A minibinder against Skeletor from Halichondria panicea

The starting design is a helical minibinder of 66 residues that sits with its first and third helices and its N-terminal loop against the target, the protein Skeletor (isoforms B/C-like) from Halichondria panicea, or possibly one domain of it.

Target sequence: MHHSQIHSNSLQPCACNRECRMYWSVFVTVLLAFSFKATNGQVEDILVGTLPNFQHGIGGQLYLRDTKTLVIENFSYDGLGVETFLYYFKPGQQAVHGQGIIIPVPGGNPADGSFVRGRRYSREQLVIDLPEGTDACDIGELTIWCRPFRTYFSSITLNHDILFEERAGPDEECLIKVRLRLVY

Starting design: PPPKYSEEEAEEVLEDVKGYFDLTDEKVEKIRRIAKEKGLNLYYFIVMSDEAKEIIEENIKEKKKQ

The two are predicted to dock like this:
């Protein structure tokens, strides 16, 4: 106690006092973190989960970037599936024939948004912009769907209790939970 | 894992697969027969078995020789 008060006066000896050094380190760290956030103006992507490989070497991690944008990091796919799509199913829907809604594959077939057959992915990033009129709250399950076989090569559920603020009704705005936005 | 489909739905899948790969009626009947002989669900056989894949591949090879 006596050392702290003695060192707080002359020469401003904060640089030579352990408690003063800690204060400056914390202060500089907080300022850098604040400046860094202000400079970038971005929020970190929220991990949803890992894409399971049921067929065709599917891999990668699904992230929620914002309510209009999903990102798959390290996406892997052998590209050999026929008529293969990104399909989503609404919360509570079964992932079965006739219920899926297409999300166009970035860089996919222009005619229908399917994956290009023979186009192999090796740990690539996919940035998925959701179609107009769709937001992440509309998605219960995201699949890599093979239409003729009426099945998926991979599937991942978006846990709404974790990801989104509770809404009083379906017309309320889709909001990502505030606590997932906090950065330490 | 693949969705569970009824026998009627499995036949619809087989029809879609037939159309996509241009399977001959002979190949389609072979798929049905082998699934029945093995006591396997038809949908499971079409989607998961190596034998069904081999039949489809054989059909593709035969068409390329034409």
């Amino acid at each position: 106690m006596h050392h702290s008060q003695i060192h707080s006066n002359s020469l401003q000896p904060c640089a030579c006092n352990r408690e003063c050094r800690m204060y400056w380190s914390v202060f500089v760290t907080v300022l850098l973190a604040f400046s860094f956030k202000a400079t970038n103006g971005q929020v970190e992507d929220i991990l949803v989960g890992t894409l399971p490989n049921f067929q065709h070497g599917i891999g990668g991690q699904l992230y929620l970037r914002d309510t209009k944008t999903l990102v798959i990091e390290n996406f892997s796919y052998d590209g050999l599936g026929v008529e293969t799509f990104l399909y989503y199913f609404k919360p509570g829907q079964q992932a079965v024939h006739g219920q899926g809604i297409i999300i166009p594959v970035p860089g996919g077939n222009p005619a229908d948004g399917s994956f290009v057959r023979g186009r192999r992915y090796s740990r690539e990033q996919l940035v998925i912009d959701l179609p107009e009129g769709t937001d992440a709250c509309d998605i219960g399950e995201l699949t890599i769907w093979c239409r003729p076989f009426r099945t998926y090569f991979s599937s991942i559920t978006l846990n709404h209790d974790i990801l989104f603020e509770e809404r009083a009704g379906p017309d309320e705005e889709c909001l990502i939970k505030v606590r997932l936005r906090l950065v330490y | 894992p693949p969705p569970k489909y009824s026998e009627e739905e499995a036949e619809e899948v087989l029809e879609d697969v037939k159309g996509y790969f241009d399977l001959t009626d002979e190949k389609v009947e072979k798929i049905r027969r082998i699934a029945k002989e093995k006591g396997l669900n038809l949908y499971y056989f079409i989607v998961m078995s190596d034998e069904a894949k081999e039949i489809i591949e054989e059909n593709i090879k035969e068409k390329k020789k034409q």

The binder's V13, V17, F21, I46 and V47 gather around the target's F149, while its E12 and D16 form salt bridges with the target's R150. Binder Y20 and Y43 flank this center, and the proline-rich N-terminus reaches the target's F54 and Y152. All structures and binding effects here are computed, not measured. Mutations are always in the binder, and each variant is built on the working design, the best so far.

We begin with P1W and V17W. P1 rests against target F54 and hydrogen-bonds through its backbone to Y152, while V17 touches target F149. My read of the prediction is probably no real difference. W1 spreads over the target's F54, Q55 and Y152 and hydrogen-bonds to T151 and the Y152 backbone, and W17 stays on F149. Binder V13, F21 and Y43 each lose a contact, however, so gains and losses may cancel. Neither mutation is kept.

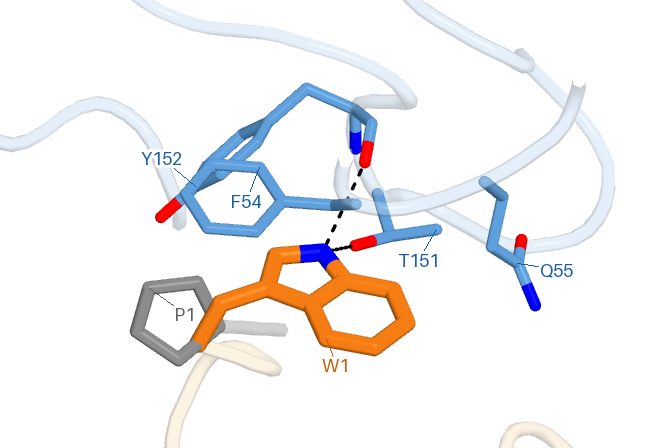
P1W near target F54, Q55, T151 and Y152, with the old side chain gray, the new one orange and target residues blue. Only one of the repeated predictions is pictured each time, with dashes for its possible hydrogen bonds; some don't hold up in repeat predictions, and the text doesn't count them.

Next come V13T and Y43R. V13 lies against target F149 and R150, and Y43 hydrogen-bonds to T151 and the R150 backbone. The predicted effect on binding is detrimental, and the pair is dropped. No reliable pose emerges. A hydroxyl beside the target's phenyl ring could be costly, as could a positive charge near its arginine.

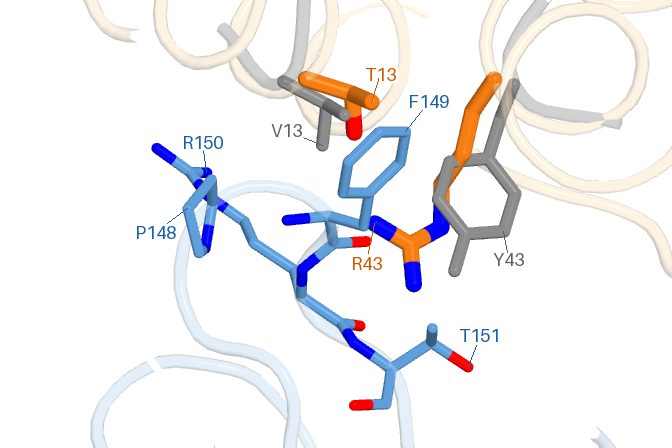
Y43R and V13T laid onto the earlier pose, with target P148, F149, R150 and T151.

P3D and M48Q replace a proline lying on target T151 and Y152 and a methionine that grazes target Q55. This form is predicted to perform on a par with the working design, which stays. Neither new residue holds a steady contact, and the pose shifts, with binder P1 trading its hydrogen bond to target Y152 for packing. Neither original side chain seems essential.

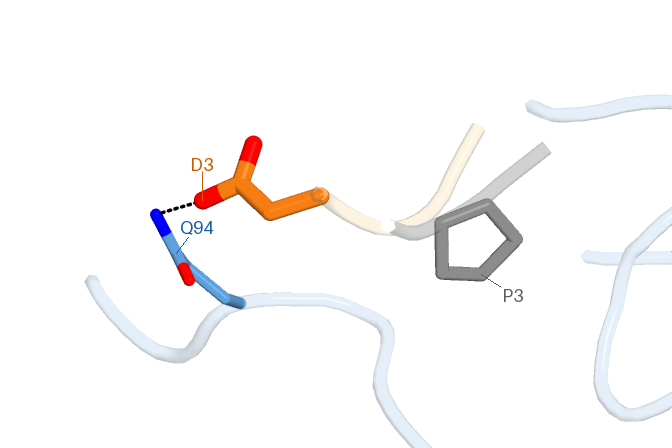
P3D, with the old binder laid onto the new pose, near target Q94.

Y5R comes with M48Y. Y5 leans on target R150 and hydrogen-bonds to the backbones of H97 and R150, while M48 only brushes target Q55. With both introduced, predicted affinity rises sharply, and this becomes the working design. R5 hydrogen-bonds to the backbones of target V96 and R150 and lies against both, and Y48 settles onto Q55. Arginine's reach and hydrogen-bond donors suit exposed carbonyls, and tyrosine offers a broad flat face, so either or both could explain the gain.

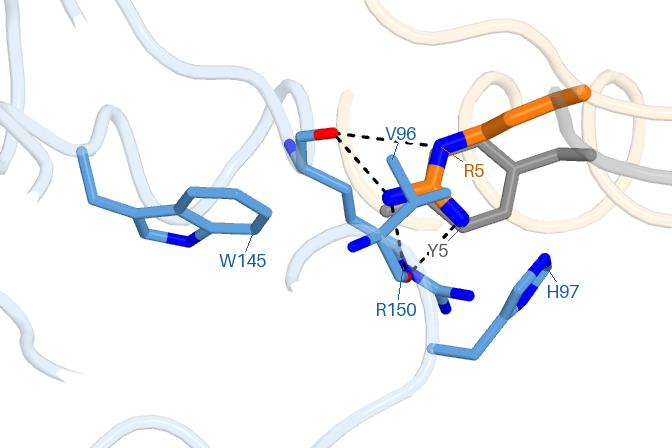
Y5R among target V96, H97, W145 and R150.

R5I and V47Y alter that new arginine and a valine now touching target F149 and T151. With these present, the binder's hold is expected to loosen greatly, so neither is kept. The pose becomes uncertain. Isoleucine cannot make side-chain hydrogen bonds, and tyrosine may be too large for the valine's place.

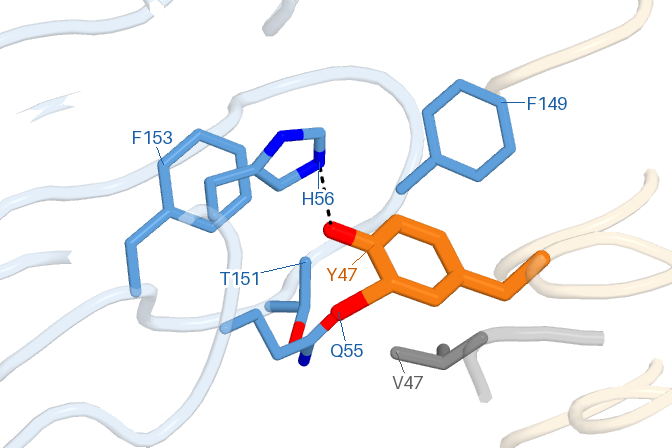
V47Y near target Q55, H56, F149, T151 and F153.

Another variant pairs V47Y, at that same contact, with D16N, which neutralizes a salt-bridge partner of target R150. This binder is predicted to bind far less avidly than the working design and is set aside, again without a dependable pose. Two large losses sharing V47Y make me suspect crowding there, though the missing charge could also matter.

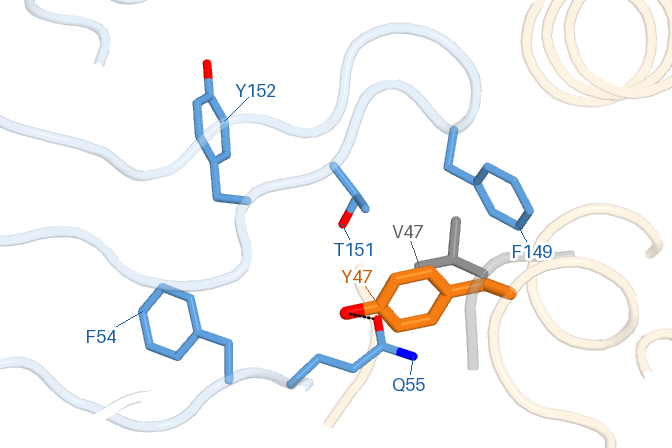
V47Y near target F54, Q55, F149, T151 and Y152.

D16Y and V17F put aromatic rings in place of the aspartate paired with target R150 and the valine on target F149. I read the prediction as a large loss in affinity, and we keep neither. The binder cannot be placed with confidence. Since position 17 accepted tryptophan in an earlier pair, size there is a weak explanation, and the lost salt bridge seems likelier.

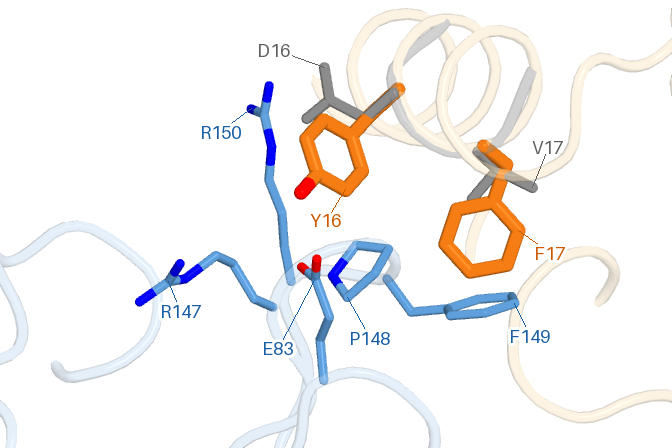
D16Y and V17F laid onto the earlier pose, with target E83, R147, P148, F149 and R150.

E15Q and K53E change a glutamate with no steady target contact and a lysine that skims target Q55. The computed effect on binding is unfavorable, so the working design stands. Neither new residue engages the target. Binder V47 gains a backbone hydrogen bond to target Q55 while binder P1 loses its own to Y152, an exchange that does not clearly explain the loss.

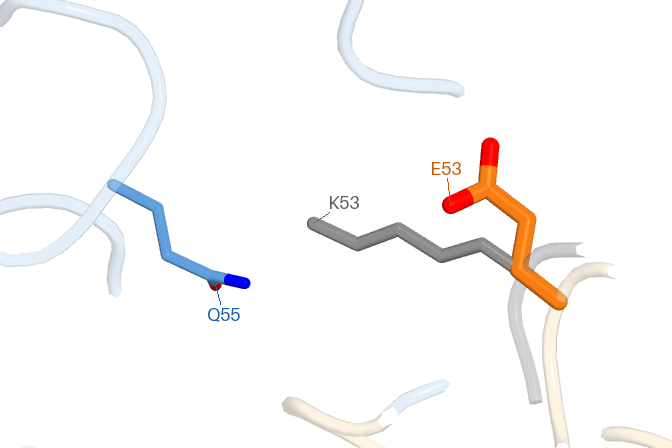
K53E near target Q55.

P1M and V17L replace the proline hydrogen-bonded to target Y152 and the valine against target F149. This form is predicted to perform far worse than the working design and is discarded. It has no trustworthy pose. Both positions took tryptophan earlier, so bulk alone is an unlikely cause, and the contacts leave the result unexplained.

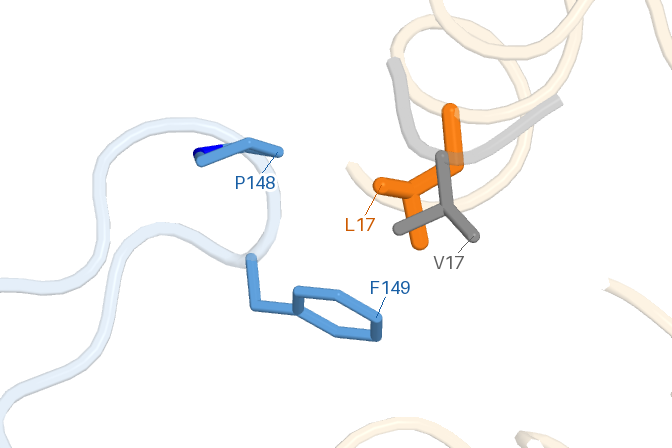
V17L beside target P148 and F149.

E12D shortens a salt-bridge partner of target R150, and V13E charges a position lying against target F149 and R150. With these introduced, predicted affinity falls steeply, and we drop them. No convincing pose remains. Burying a carboxylate against a phenyl ring is probably expensive, and the shorter acid may also struggle to reach the arginine.

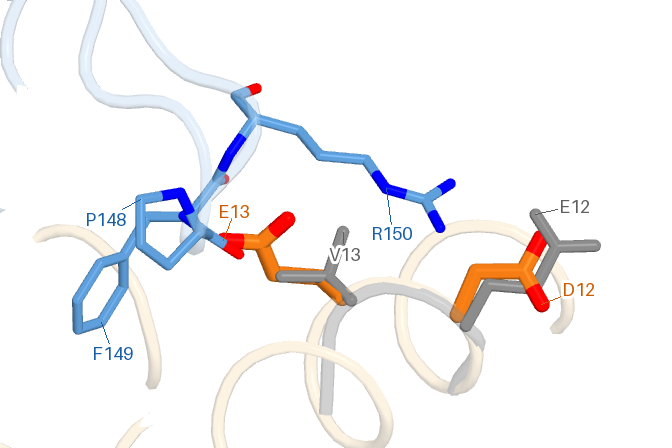
V13E and E12D laid onto the earlier pose, with target P148, F149 and R150.

L40K, in a loop, and I60K, in the fourth helix, change residues that have no steady contact with the target. Provided both are present, the binder's hold is expected to tighten, and this becomes the working design. Neither lysine engages the target, and binder I56 even loses its packing against target F149. The contacts do not explain the gain, which may come indirectly through the binder's fold or charge.

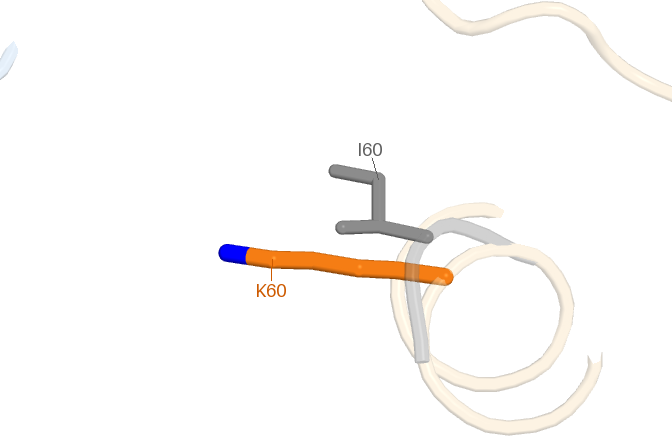
I60K, with no target residue close enough to be drawn.

P1I and P2L remove two prolines, the first touching target F54 and hydrogen-bonded to Y152, the second resting on Y152. The resulting binder is predicted to bind far less avidly than the working design and is not kept. L2 lies against target T151 and Y152, but I1 only grazes F54 and Y152, without the hydrogen bond. Proline's rigidity may help hold this end in register.

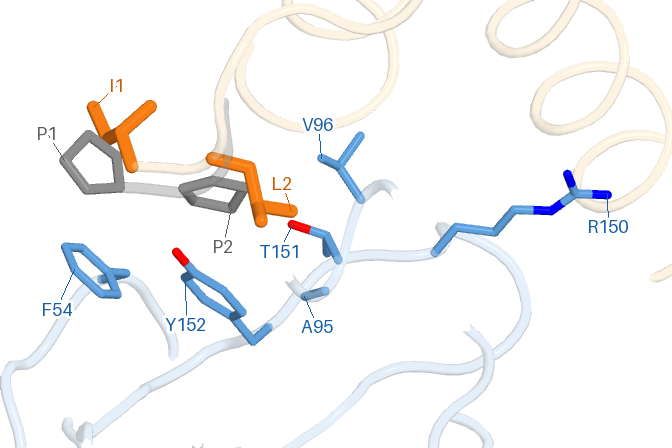
P2L and P1I near target F54, V96, R150, T151 and Y152.

R5V and I46T replace the arginine bonded to the backbones of target V96 and R150 and an isoleucine against target F149. My read is a large predicted loss in affinity, so the working design stays. The placement is unreliable. Valine, like isoleucine before it, lacks the hydrogen-bonding ability of arginine or tyrosine at position 5, while threonine may weaken the nonpolar cover over F149.

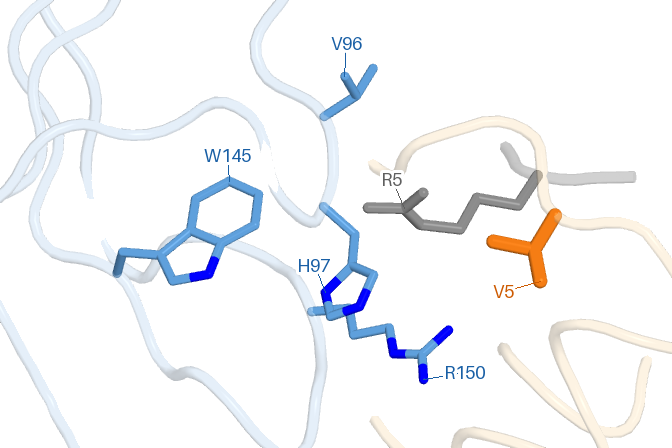
R5V among target V96, H97, W145 and R150.

Y20K and I56Y change a tyrosine spanning target V82, E83 and P148 and an isoleucine at the fringe of target F149. The predicted effect on binding is strongly detrimental, and both are dropped. No firm pose is found. Lysine might pair with E83, but it lacks a flat face for V82 and P148, and the new tyrosine could crowd its neighbors.

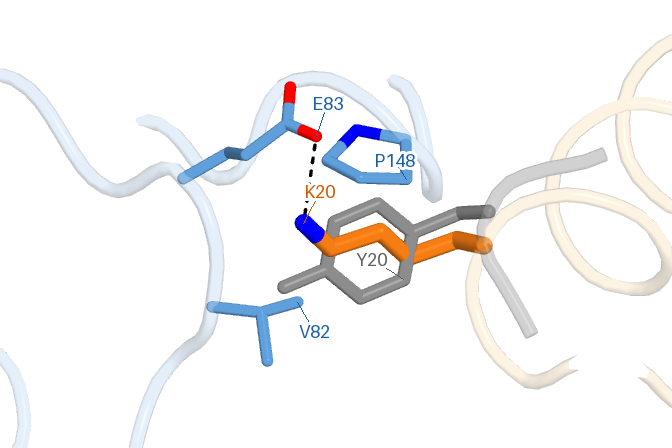
Y20K near target V82, E83 and P148.

E12L and F21R replace an acid paired with target R150 and a ring touching target V82 and F149. In the prediction this form performs far worse than the working design and is set aside. The pose is poorly defined. Both mutations plausibly mismatch their surroundings, with leucine facing a charge and arginine a nonpolar patch.

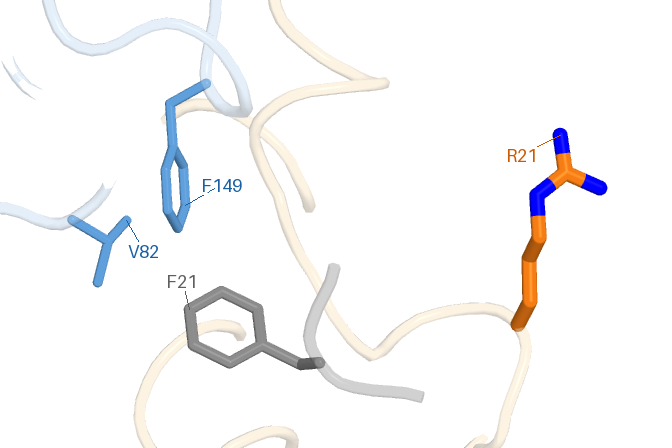
F21R laid onto the earlier pose, with target V82 and F149.

E12I and Y48H alter the same salt bridge and the tyrosine lying on target Q55. With these introduced, computed affinity drops sharply, and neither is carried forward. There is no dependable pose. Every variant changing E12 has fared badly, suggesting that its charge and reach matter, though it never changes alone.

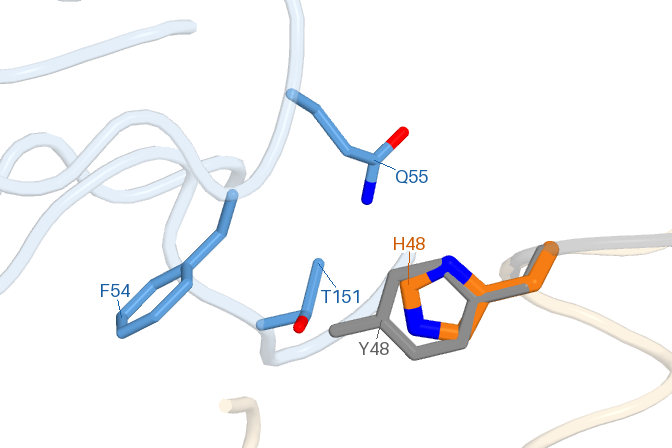
Y48H near target F54, Q55 and T151.

Y20W, at the contact with target V82, E83 and P148, is combined with Y48H, at the contact with target Q55. With this pair, the binder's hold is expected to loosen greatly, so the working design is unchanged. The pose is again uncertain. Tryptophan may fit poorly, but Y48H now appears in two large losses, perhaps because its smaller ring covers Q55 less well.

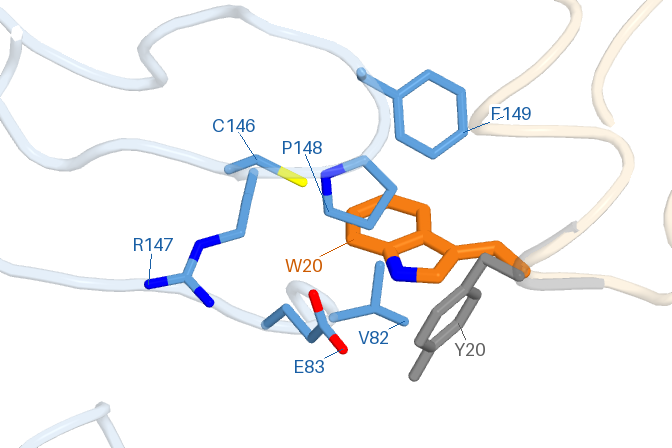
Y20W laid onto the earlier pose, with target V82, E83, R147, P148 and F149.

P2L and Y20F replace the proline on target Y152 and remove the hydroxyl from the ring on target V82, E83 and P148. This binder is predicted to bind far less avidly than the working design and is not kept. F20 retains all those contacts, while L2 only brushes target T151 and Y152, and binder P3 moves against Y152. I suspect P2L, which features in both large losses involving that position, but the hydroxyl may matter too.

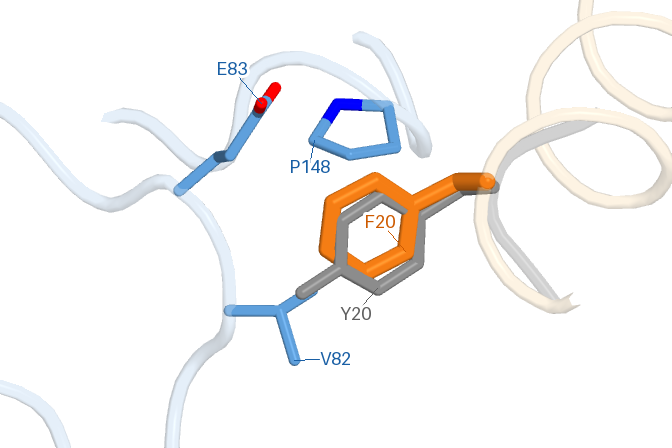
Y20F against target V82, E83 and P148.

The best design overall carries Y5R, M48Y, L40K and I60K. It has a confidently modelled interface and is predicted to bind far better than the start.

Final design: PPPKRSEEEAEEVLEDVKGYFDLTDEKVEKIRRIAKEKGKNLYYFIVYSDEAKEIIEENKKEKKKQ

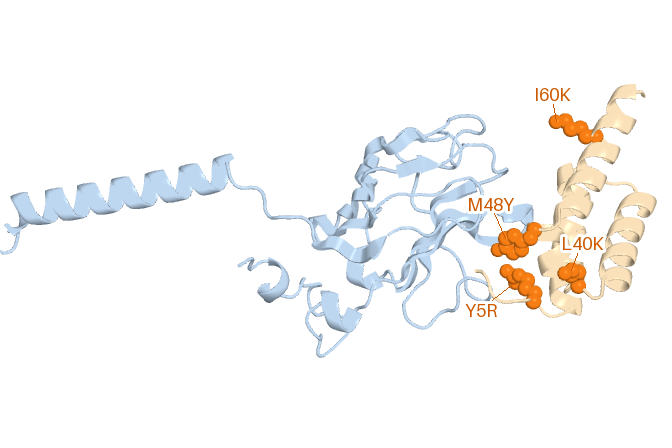
The final complex, with the target pale blue, the binder pale orange and side chains that differ from the start as orange spheres.

The predictions favor a binder that surrounds the target's F149 with nonpolar side chains, here V13, V17, F21, I46 and V47, and meets the target's R150 with glutamate at 12 and aspartate at 16. Around that center they favor binder Y20 over target V82, E83 and P148, binder Y43 hydrogen-bonding to target T151 and the R150 backbone, and prolines at 1 and 2 by target F54 and Y152. The largest predicted gain comes from arginine at 5, reaching the target's backbone, together with tyrosine at 48 on target Q55. Lysines at 40 and 60 help as a pair without steady target contact.

The predictions argue against polar or charged residues around target F149, weakening the acids facing target R150, and placing valine or isoleucine at 5, leucine at 2, tyrosine at 47 or histidine at 48. Because every variant changes two positions, each of these single-position preferences remains an inference.